The binder, an antibody Fv, covers a helix and the neighboring loops of an HMA domain-containing protein from an Alphaproteobacteria bacterium. This surface mixes nonpolar side chains with polar and charged ones.

Target sequence: MSVGTAASALDKTLVTAATQENKTLSFAIENMTCALCPITVRKAMEQVSGVEEVKVDFEAKTATVIFDPKRATPEAIAAASTNAGYPAQVIGKN

Starting design: VH: QVQLLESGAELARPGASVKLSCKASGYTFTDYGIQWVRQRPGQGLEWIGAIDPKTGEARYSQKFKGKATLTADTSSSTASMQLSSLASEDSAVYYCARFLFPKDYWGQGTSVTVSS VL: DIQMTQSPSSLSASLGGKVTITCKANQDISNNLAWYQHKPGKGPRLLIYYANKLQSGISSRFSGSGSGRDYSFSISNLEPEDAATYYCLQWSHSPETFGGGTKLEIK

Co-folded model of the target and the binder:
């Protein structure tokens, strides 16, 4: 990727992710019934190396994750939420 | 050091509104939720609601829907609660708190007194 | 809404003794329960989370147990500074709810 040096240096992980073939997957989240549970899930999943963005939907009981498949796996992302107390499973994987 | 600094005591008349603030420091404000709790004189603790500062989403106890409005301003790292249509039963100490992980932190409380 | 029934509402105990406080939920809360200490003029202080896990920096004199709907909290080797009001809080289902509290006096 020969993007301008300033853009490349801005936030190396974020700029790199913007130029990669990131994947988007949704996860069903169990036990996410408390007011602040969504924040715990988001933070746990965001800490997985290669995760770029996590959007949690409390009403649907889902988390939608954008990630670099070279650095993160759906299994590791689900495990992060599960280890934080919110069992997670991939939805609609094809 | 994590700190939640609550605004000063409020004296209000029935029917008025007040806005209580809770300024967070020592951590990334958008990484943790803020909850609000009150204690009326001689009563136990009551959960009011909580807000996700990143999204602005708030959830409330049914008792406080229409009474309390929670907001968060990420530019000032400040969570706020507006209490509307104040009545004498709203006289209480109001706490903000960063909930649970990895350690919870509480403000010292803001006293609200509603008198005619 | 989950109702938390906390017992007793008050108790008095001697230094060096042991006390136990209970909370019962009206439905399964799956260990999503915390125990708080509250003293006048201060914010509440978390002691136990996930029903039985001791918060960092809290004395091992405090402990919690239970599952499902039934939870207990104990203080051993009571010290004068343990005089406070104690609350359980469920955070399994929104809205979160406190127990009614237990005022502990040390005699």
């Amino acid at each position: 990727m020969s993007v301008g040096t300033a853009a490349s240096a801005l936030d190396k992980t974020l700029v790199t992710a913007a130029t990669q073939e990131n994947k988007t997957l949704s996860f069903a989240i169990e036990n996410m019934t408390c007011a602040l549970c969504p924040i715990t899930v988001r933070k746990a999943m965001e800490q997985v190396s290669g995760v770029e963005e996590v959007k949690v939907d409390f009403e649907a009981k889902t988390a939608t994750v954008i990630f670099d498949p070279k650095r993160a796996t759906p299994e590791a992302i689900a495990a992060a939420s599960t280890n934080a107390g919110y069992p997670a499973q991939v939805i609609g994987k094809n | 050091q994590v700190q939640l600094l609550e605004s000063g005591a409020e004296l209000a008349r029935p029917g008025a509104s007040v806005k209580l603030s809770c300024k967070a420091s020592g951590y990334t404000f958008t990484d943790y939720g803020i909850q609000w709790v009150r204690q009326r004189p001689g009563q136990g603790l009551e959960w009011i609601g909580a807000i996700d500062p990143k999204t602005g989403e708030a959830r409330y106890s049914q008792k406080f829907k229409g009474k309390a409005t929670l907001t968060a301003d990420t530019s000032s790292s400040t969570a706020s609660m507006q209490l509307s249509s104040l009545a004498s039963e709203d006289s209480a100490v109001y706490y903000c708190a960063r909930f649970l992980f990895p350690k919870d932190y509480w403000g010292q409380g803001t006293s609200v007194t509603v008198s005619s | 809404d989950i109702q938390m029934t906390q017992s007793p509402s008050s108790l008095s105990a001697s230094l060096g003794g042991k006390v136990t406080i209970t909370c019962k939920a009206n439905q399964d809360i799956s260990n999503n329960l915390a125990w708080y200490q509250h003293k006048p003029g201060k914010g509440p202080r978390l002691l136990i989370y996930y029903a039985n896990k001791l918060q960092s920096g809290i004395s091992s004199r405090f402990s919690g147990s239970g599952s499902g709907r039934d939870y207990s909290f104990s203080i051993s080797n009571l010290e004068p500074e343990d005089a406070a009001t104690y609350y359980c809080l469920q955070w399994s289902h929104s809205p979160e709810t406190f127990g009614g509290g237990t005022k502990l006096e040390i005699k």

All structures and binding outcomes here are computed, and none has been measured. Numbering runs sequentially along each chain, and residues without a VH or VL label belong to the target. Each trial is compared with the baseline, the best design up to that point.

## Trial 1

VH Asp52 to Ser (CDR-H2) with VL Ser92 to Leu (CDR-L3) is predicted to weaken binding greatly. In the baseline, VH Asp52 lies against Ile39 and forms a salt bridge with Arg42, while VL Ser92 makes a backbone hydrogen bond to Thr33. The variant cannot be placed reliably, so losing the charge pair is only a possible cause.

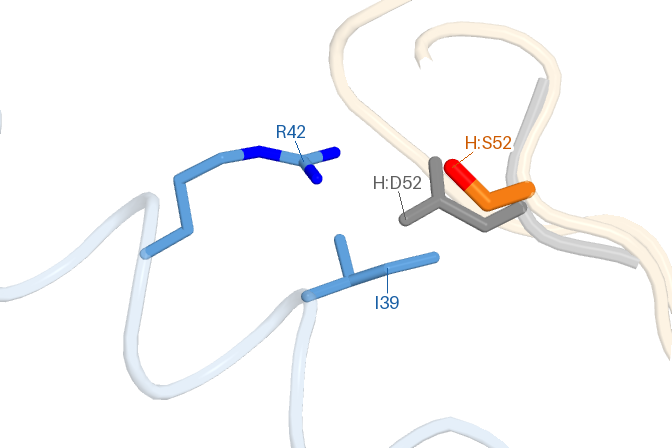
VH Asp52 to Ser, overlaid on the baseline pose near Ile39 and Arg42, with the old side chain gray, the new one orange and target residues blue. Throughout, dashed lines are the polar contacts of just the one model drawn; only those that persist from model to model count as bonds in the text.

## Trial 2

VH Phe99 to Trp (CDR-H3) with VL His93 to Asn (CDR-L3) gives a better predicted binder. Both rings at VH 99 rest on Leu36, and the larger indole may cover it more fully. VL 93 goes from packing against Thr33 to grazing Thr33 and Cys34. Neither mutation is isolated, and both enter the baseline.

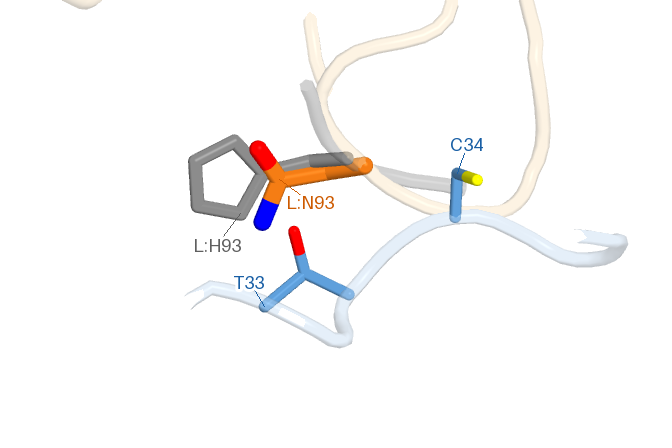
VL His93 to Asn beside Thr33 and Cys34.

## Trial 3

Four VH mutations, Asp31 to Ala, Tyr32 to Phe, Ile51 to Lys and Lys54 to His, are together predicted to be very harmful. VH His54 still meets Arg42 but lacks the lysine's salt bridge to Glu46. VH Phe32 takes over the packing on Lys43 from VH 31, and VH 51 stays marginal to Leu36. The lost salt bridge may contribute.

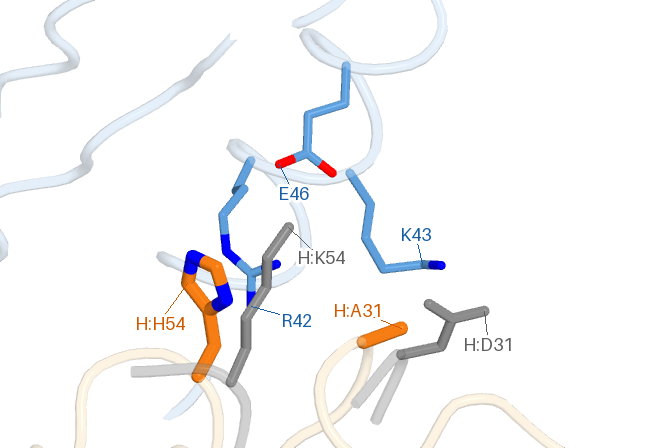
VH Lys54 to His and Asp31 to Ala near Arg42, Lys43 and Glu46.

## Trial 4

VH Lys54 to Gln with VL Ser92 to Tyr is predicted to weaken binding. Glutamine replaces a like-charge approach to Arg42 with a hydrogen bond but gives up the Glu46 salt bridge. VL 92 keeps its backbone bond to Thr33, and VL Asn93 adds a hydrogen bond there. The charge pair may be worth more than these gains.

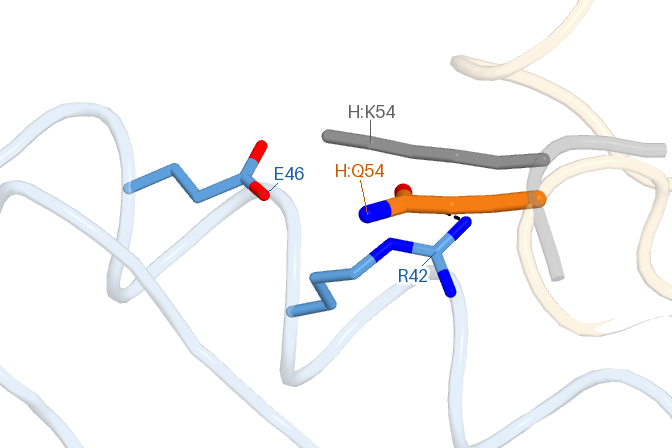
VH Lys54 to Gln with Arg42 and Glu46.

## Trial 5

Combining VH Gly33 to Lys, VH Asp52 to Asn, VL Ser92 to Gly and VL Asn93 to Ser is predicted to destabilize the complex severely. No dependable pose emerges. Asparagine cannot form the Arg42 salt bridge, and lysine adds bulk and charge where glycine skims Leu36 and Ile39, so either could be responsible.

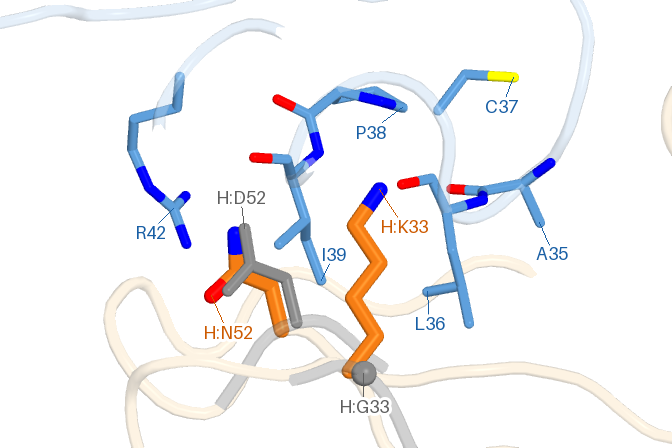
VH Asp52 to Asn and Gly33 to Lys, overlaid on the baseline pose near Leu36, Ile39 and Arg42.

## Trial 6

VH Asp31 to Trp with VH Lys54 to Asp yields a much poorer predicted binder. Its placement is uncertain, leaving the new contacts unknown. The mutations put a bulky ring where aspartate meets Lys43 and a negative charge where lysine pairs with Glu46.

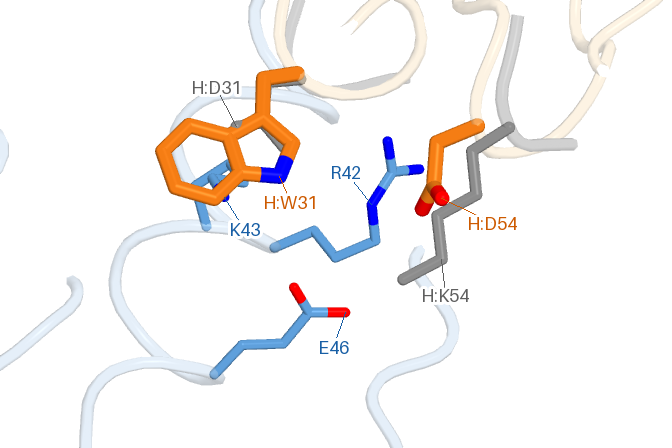
VH Asp31 to Trp and Lys54 to Asp, overlaid on the baseline pose near Arg42, Lys43 and Glu46.

## Trial 7

VH Phe101 to His (CDR-H3), together with Ile29 to Leu, Asn31 to Gly and Asn32 to Arg in VL CDR-L1, is predicted to strengthen binding. None of the original residues holds a steady target contact. VH His101 now packs against and hydrogen-bonds to Thr40 and Tyr86. VL Arg32 lies on Tyr86 and hydrogen-bonds to Thr33 and the backbone of target Asn31. These two probably explain the gain, since VL 29 and 31 still make no steady contact. All four are carried forward.

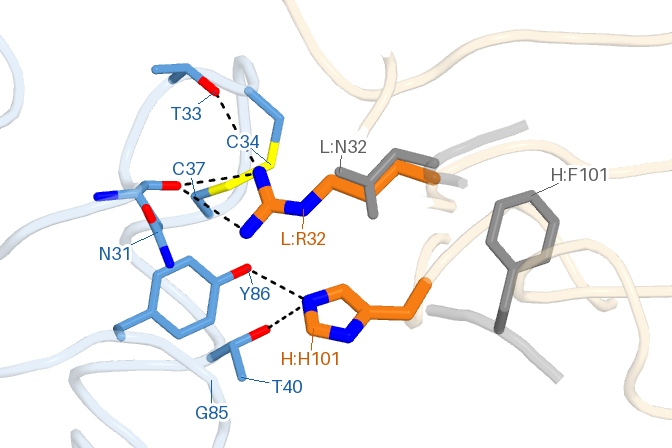
VL Asn32 to Arg and VH Phe101 to His among target Asn31, Thr33, Thr40 and Tyr86.

## Trial 8

VH Asp52 to Gln with VL Arg32 to His is predicted to weaken binding sharply. Glutamine keeps the Ile39 packing but not the Arg42 salt bridge, and the shorter histidine loses every steady contact the arginine makes. Both losses plausibly count.

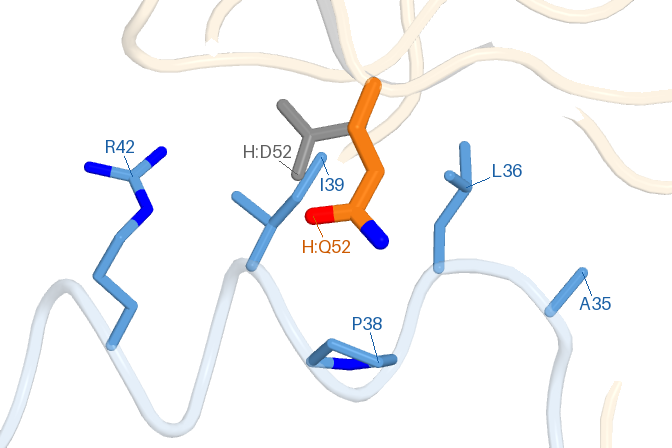
VH Asp52 to Gln near Ile39 and Arg42.

## Trial 9

The pair VH Ile51 to Trp and VL Asn93 to Gly is predicted to be very harmful. Both positions touch the target only lightly before and after, but VL Ser94 loses its backbone-to-backbone bond with Thr33. Glycine may loosen CDR-L3, or tryptophan may distort CDR-H2.

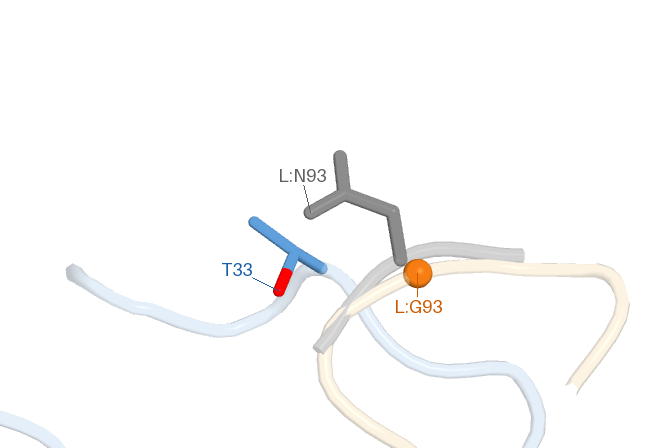
VL Asn93 to Gly beside Thr33.

## Trial 10

With VH Lys54 to Asp and VL Asn93 to Tyr, the design is a far poorer predicted binder. Aspartate gains a salt bridge to Arg42 but brings like charge close to Glu46, while tyrosine adds packing on Thr33. The result suggests that pairing with Glu46 suits VH 54 better than pairing with Arg42.

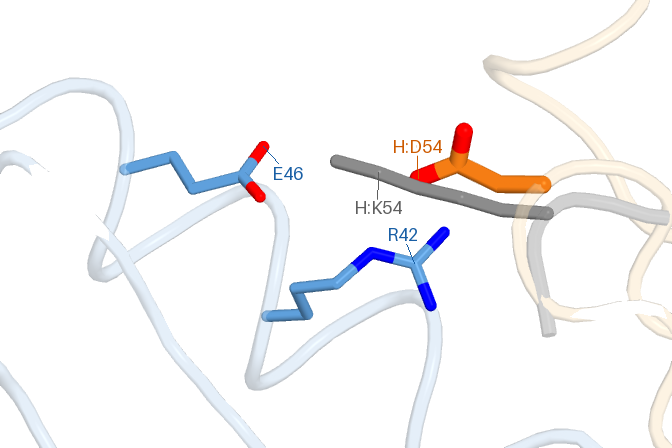
VH Lys54 to Asp with Arg42 and Glu46.

## Trial 11

VH Ile51 to Phe with VH Arg59 to Met is predicted to destabilize the complex. Methionine keeps the arginine's contact with Ala35 but loses Phe58 and the Glu59 salt bridge, while VH 51 still only brushes Leu36. Elsewhere, VL Ser94 trades its backbone bond with Thr33 for a hydrogen bond to the Ala35 backbone, and some packing shifts. Arginine's reach and charge appear useful here.

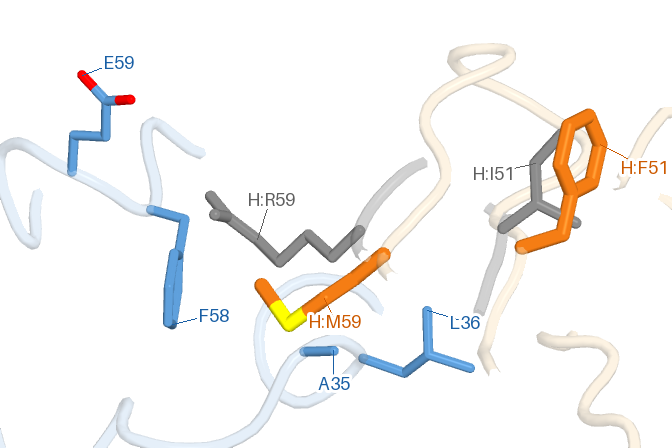
VH Arg59 to Met and Ile51 to Phe near Ala35, Leu36, Phe58 and Glu59.

## Trial 12

A large predicted weakening of binding follows VH Gly33 to Leu with VH Asp52 to Gly. The model finds no trustworthy arrangement. Leucine may crowd Leu36 and Ile39, and glycine at VH 52 has no side chain to offer Ile39 or Arg42.

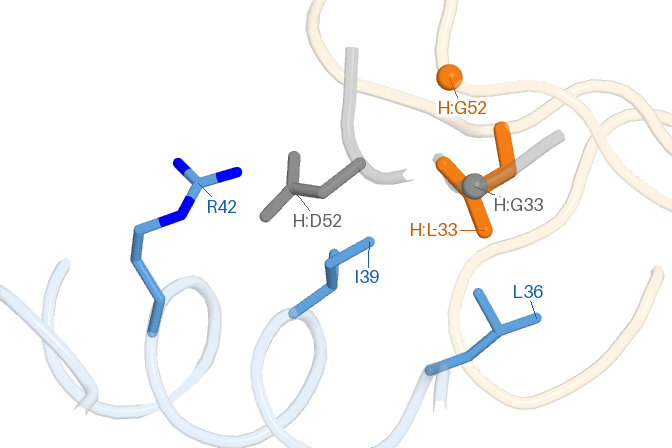
VH Gly33 to Leu and Asp52 to Gly, overlaid on the baseline pose near Leu36, Ile39 and Arg42.

## Trial 13

VH Tyr32 to Leu, VH Ile34 to Leu, VL Arg32 to Phe and VL Ser92 to Tyr are jointly predicted to be very harmful. Phenylalanine preserves the Tyr86 packing but cannot hydrogen-bond to target Asn31 or Thr33. VL Tyr92 adds a backbone bond with Cys34, VH Leu32 packs on Lys43, and VH 34 remains peripheral. These gains and new hydrogen bonds from VL Tyr50 and VL Asn93 do not rescue the set, hinting that arginine's polar end matters.

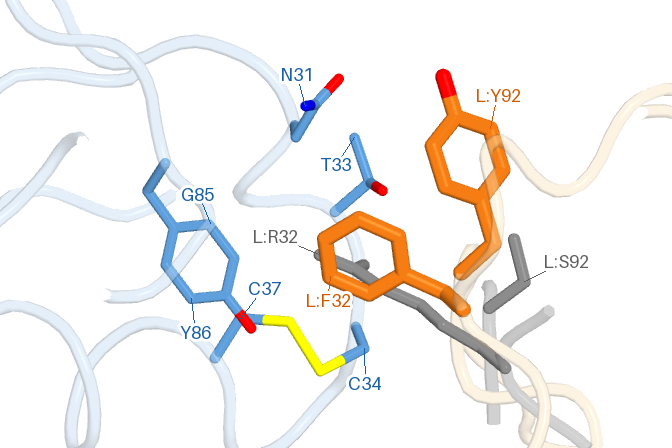
VL Arg32 to Phe and Ser92 to Tyr near target Asn31, Thr33, Cys34 and Tyr86.

## Trial 14

VH Ile51 to Leu with VL Ser94 to Thr is predicted to be harmless, leaving binding about the same. Threonine retains the backbone bond with Thr33 and the packing on Ala35, and leucine grazes Leu36 as isoleucine does. VH Leu100 picks up contact with Lys43. These conservative mutations are not carried forward.

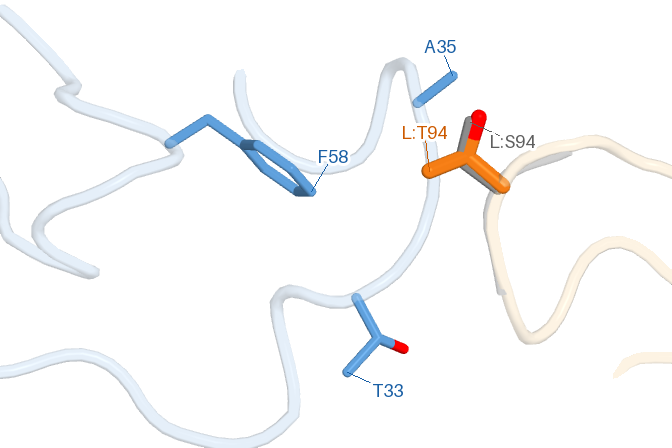
VL Ser94 to Thr near Thr33, Ala35 and Phe58.

## Trial 15

VH Asp31 to Glu with VH Asp52 to Leu makes a much poorer predicted binder. Glutamate gains a salt bridge to Lys43 and a backbone hydrogen bond to Arg42. Leucine packs on Leu36 as well as Ile39 but forfeits the Arg42 salt bridge, which the added contacts apparently cannot replace.

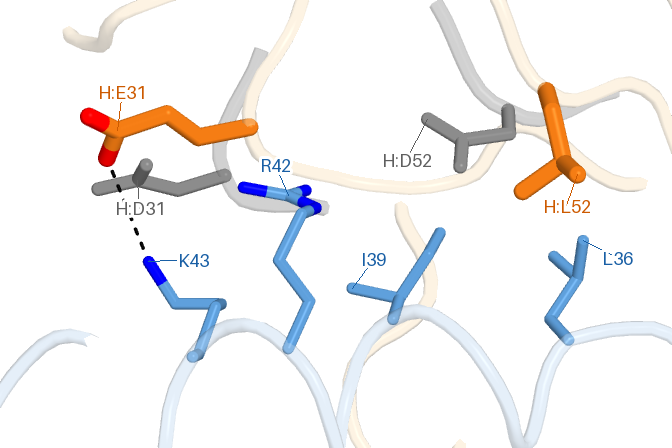
VH Asp31 to Glu and Asp52 to Leu along Leu36, Ile39, Arg42 and Lys43.

## Trial 16

VH Pro102 to Thr (CDR-H3) with VL Gln55 to Glu (CDR-L2) is predicted to stabilize the complex. Neither position contacts the target steadily, before or after. However, VH Leu100 now packs on Leu36 and Ile39, and VH Asp31 gains a backbone hydrogen bond to Lys43. The effect seems indirect, perhaps because CDR-H3 settles differently without proline. Both mutations join the baseline.

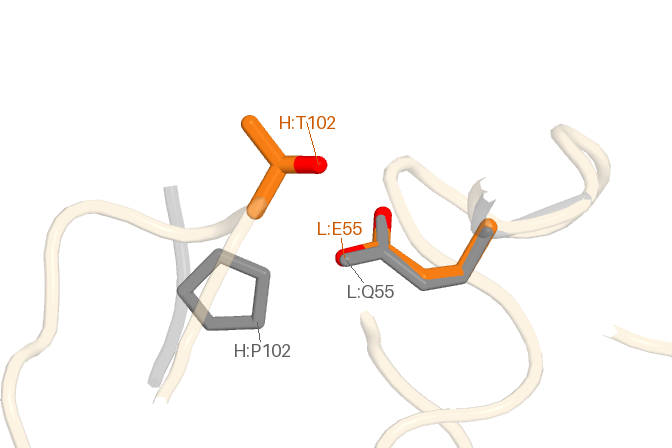
VH Pro102 to Thr and VL Gln55 to Glu, with the old binder overlaid on the new pose and no target residue close enough to draw.

## Trial 17

VH Gly33 to Met with VL Glu96 to Asp is predicted to destabilize the complex strongly. Methionine packs on Leu36 and Ile39, but VH Ala50 and VH Leu100 lose their packing on Leu36 and VH Asp52 its packing on Ile39, as though displaced. The shorter aspartate at VL 96 loses the hydrogen bond to the Ala35 backbone.

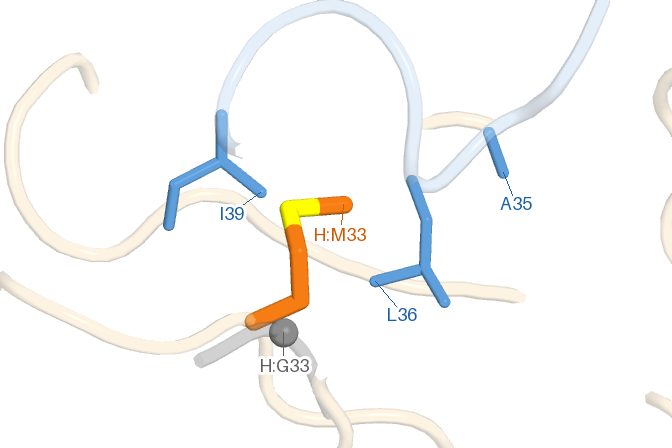
VH Gly33 to Met near Ala35, Leu36 and Ile39.

## Trial 18

VH Asp52 to Tyr, VH Arg59 to His, VH His101 to Tyr and VL Asn93 to His are together predicted to weaken binding greatly. Salt bridges to Arg42, Glu59 and, indirectly, Glu46 disappear, although VH Tyr52 hydrogen-bonds to Arg42. VH 101, which rests on Leu36 in this baseline, shifts to Thr40. VL His93 packs on Thr33, and VH Asp31 leaves Lys43. The lost charge pairs are the likeliest cause.

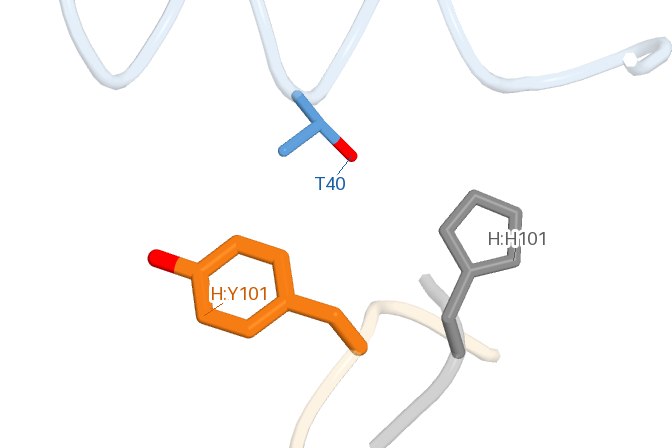
VH His101 to Tyr near Thr40, with the old binder overlaid on the new pose.

## The resulting design

The best design comes from trial 16 and is a far better predicted binder than the start, with a confidently modelled interface. It carries VH Trp99, His101 and Thr102, and VL Leu29, Gly31, Arg32, Glu55 and Asn93.

Final design: VH: QVQLLESGAELARPGASVKLSCKASGYTFTDYGIQWVRQRPGQGLEWIGAIDPKTGEARYSQKFKGKATLTADTSSSTASMQLSSLASEDSAVYYCARWLHTKDYWGQGTSVTVSS VL: DIQMTQSPSSLSASLGGKVTITCKANQDLSGRLAWYQHKPGKGPRLLIYYANKLESGISSRFSGSGSGRDYSFSISNLEPEDAATYYCLQWSNSPETFGGGTKLEIK

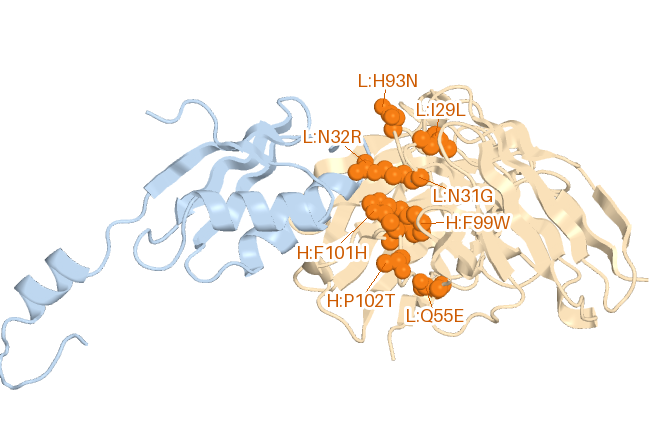
The final complex, with the target pale blue, the binder pale orange and side chains that differ from the start as orange spheres.

## What the target wants

Because mutations always come in groups, single-position preferences are inferences. The predictions favor covering Leu36 and Ile39 with nonpolar side chains, notably VH Trp99 and Leu100, with VH Ala50 and His101 also against Leu36. Around this patch they favor three charge pairs: VH Asp52 with Arg42, VH Lys54 with Glu46, and VH Arg59 with Glu59. Every variant replacing one of those three binder residues is predicted to bind more weakly.

On the target's loops, the predictions favor a long hydrogen-bond donor, VL Arg32, reaching target Asn31 and lying on Tyr86. They also favor backbone bonds from VL 92 and 94 to Thr33, with serine or threonine at VL 94, and a glutamate at VL 96 long enough to reach the Ala35 backbone. They disfavor bulk at VH 33, aromatic or charged replacements at VH 51, and trading these salt bridges for extra packing or neutral hydrogen bonds.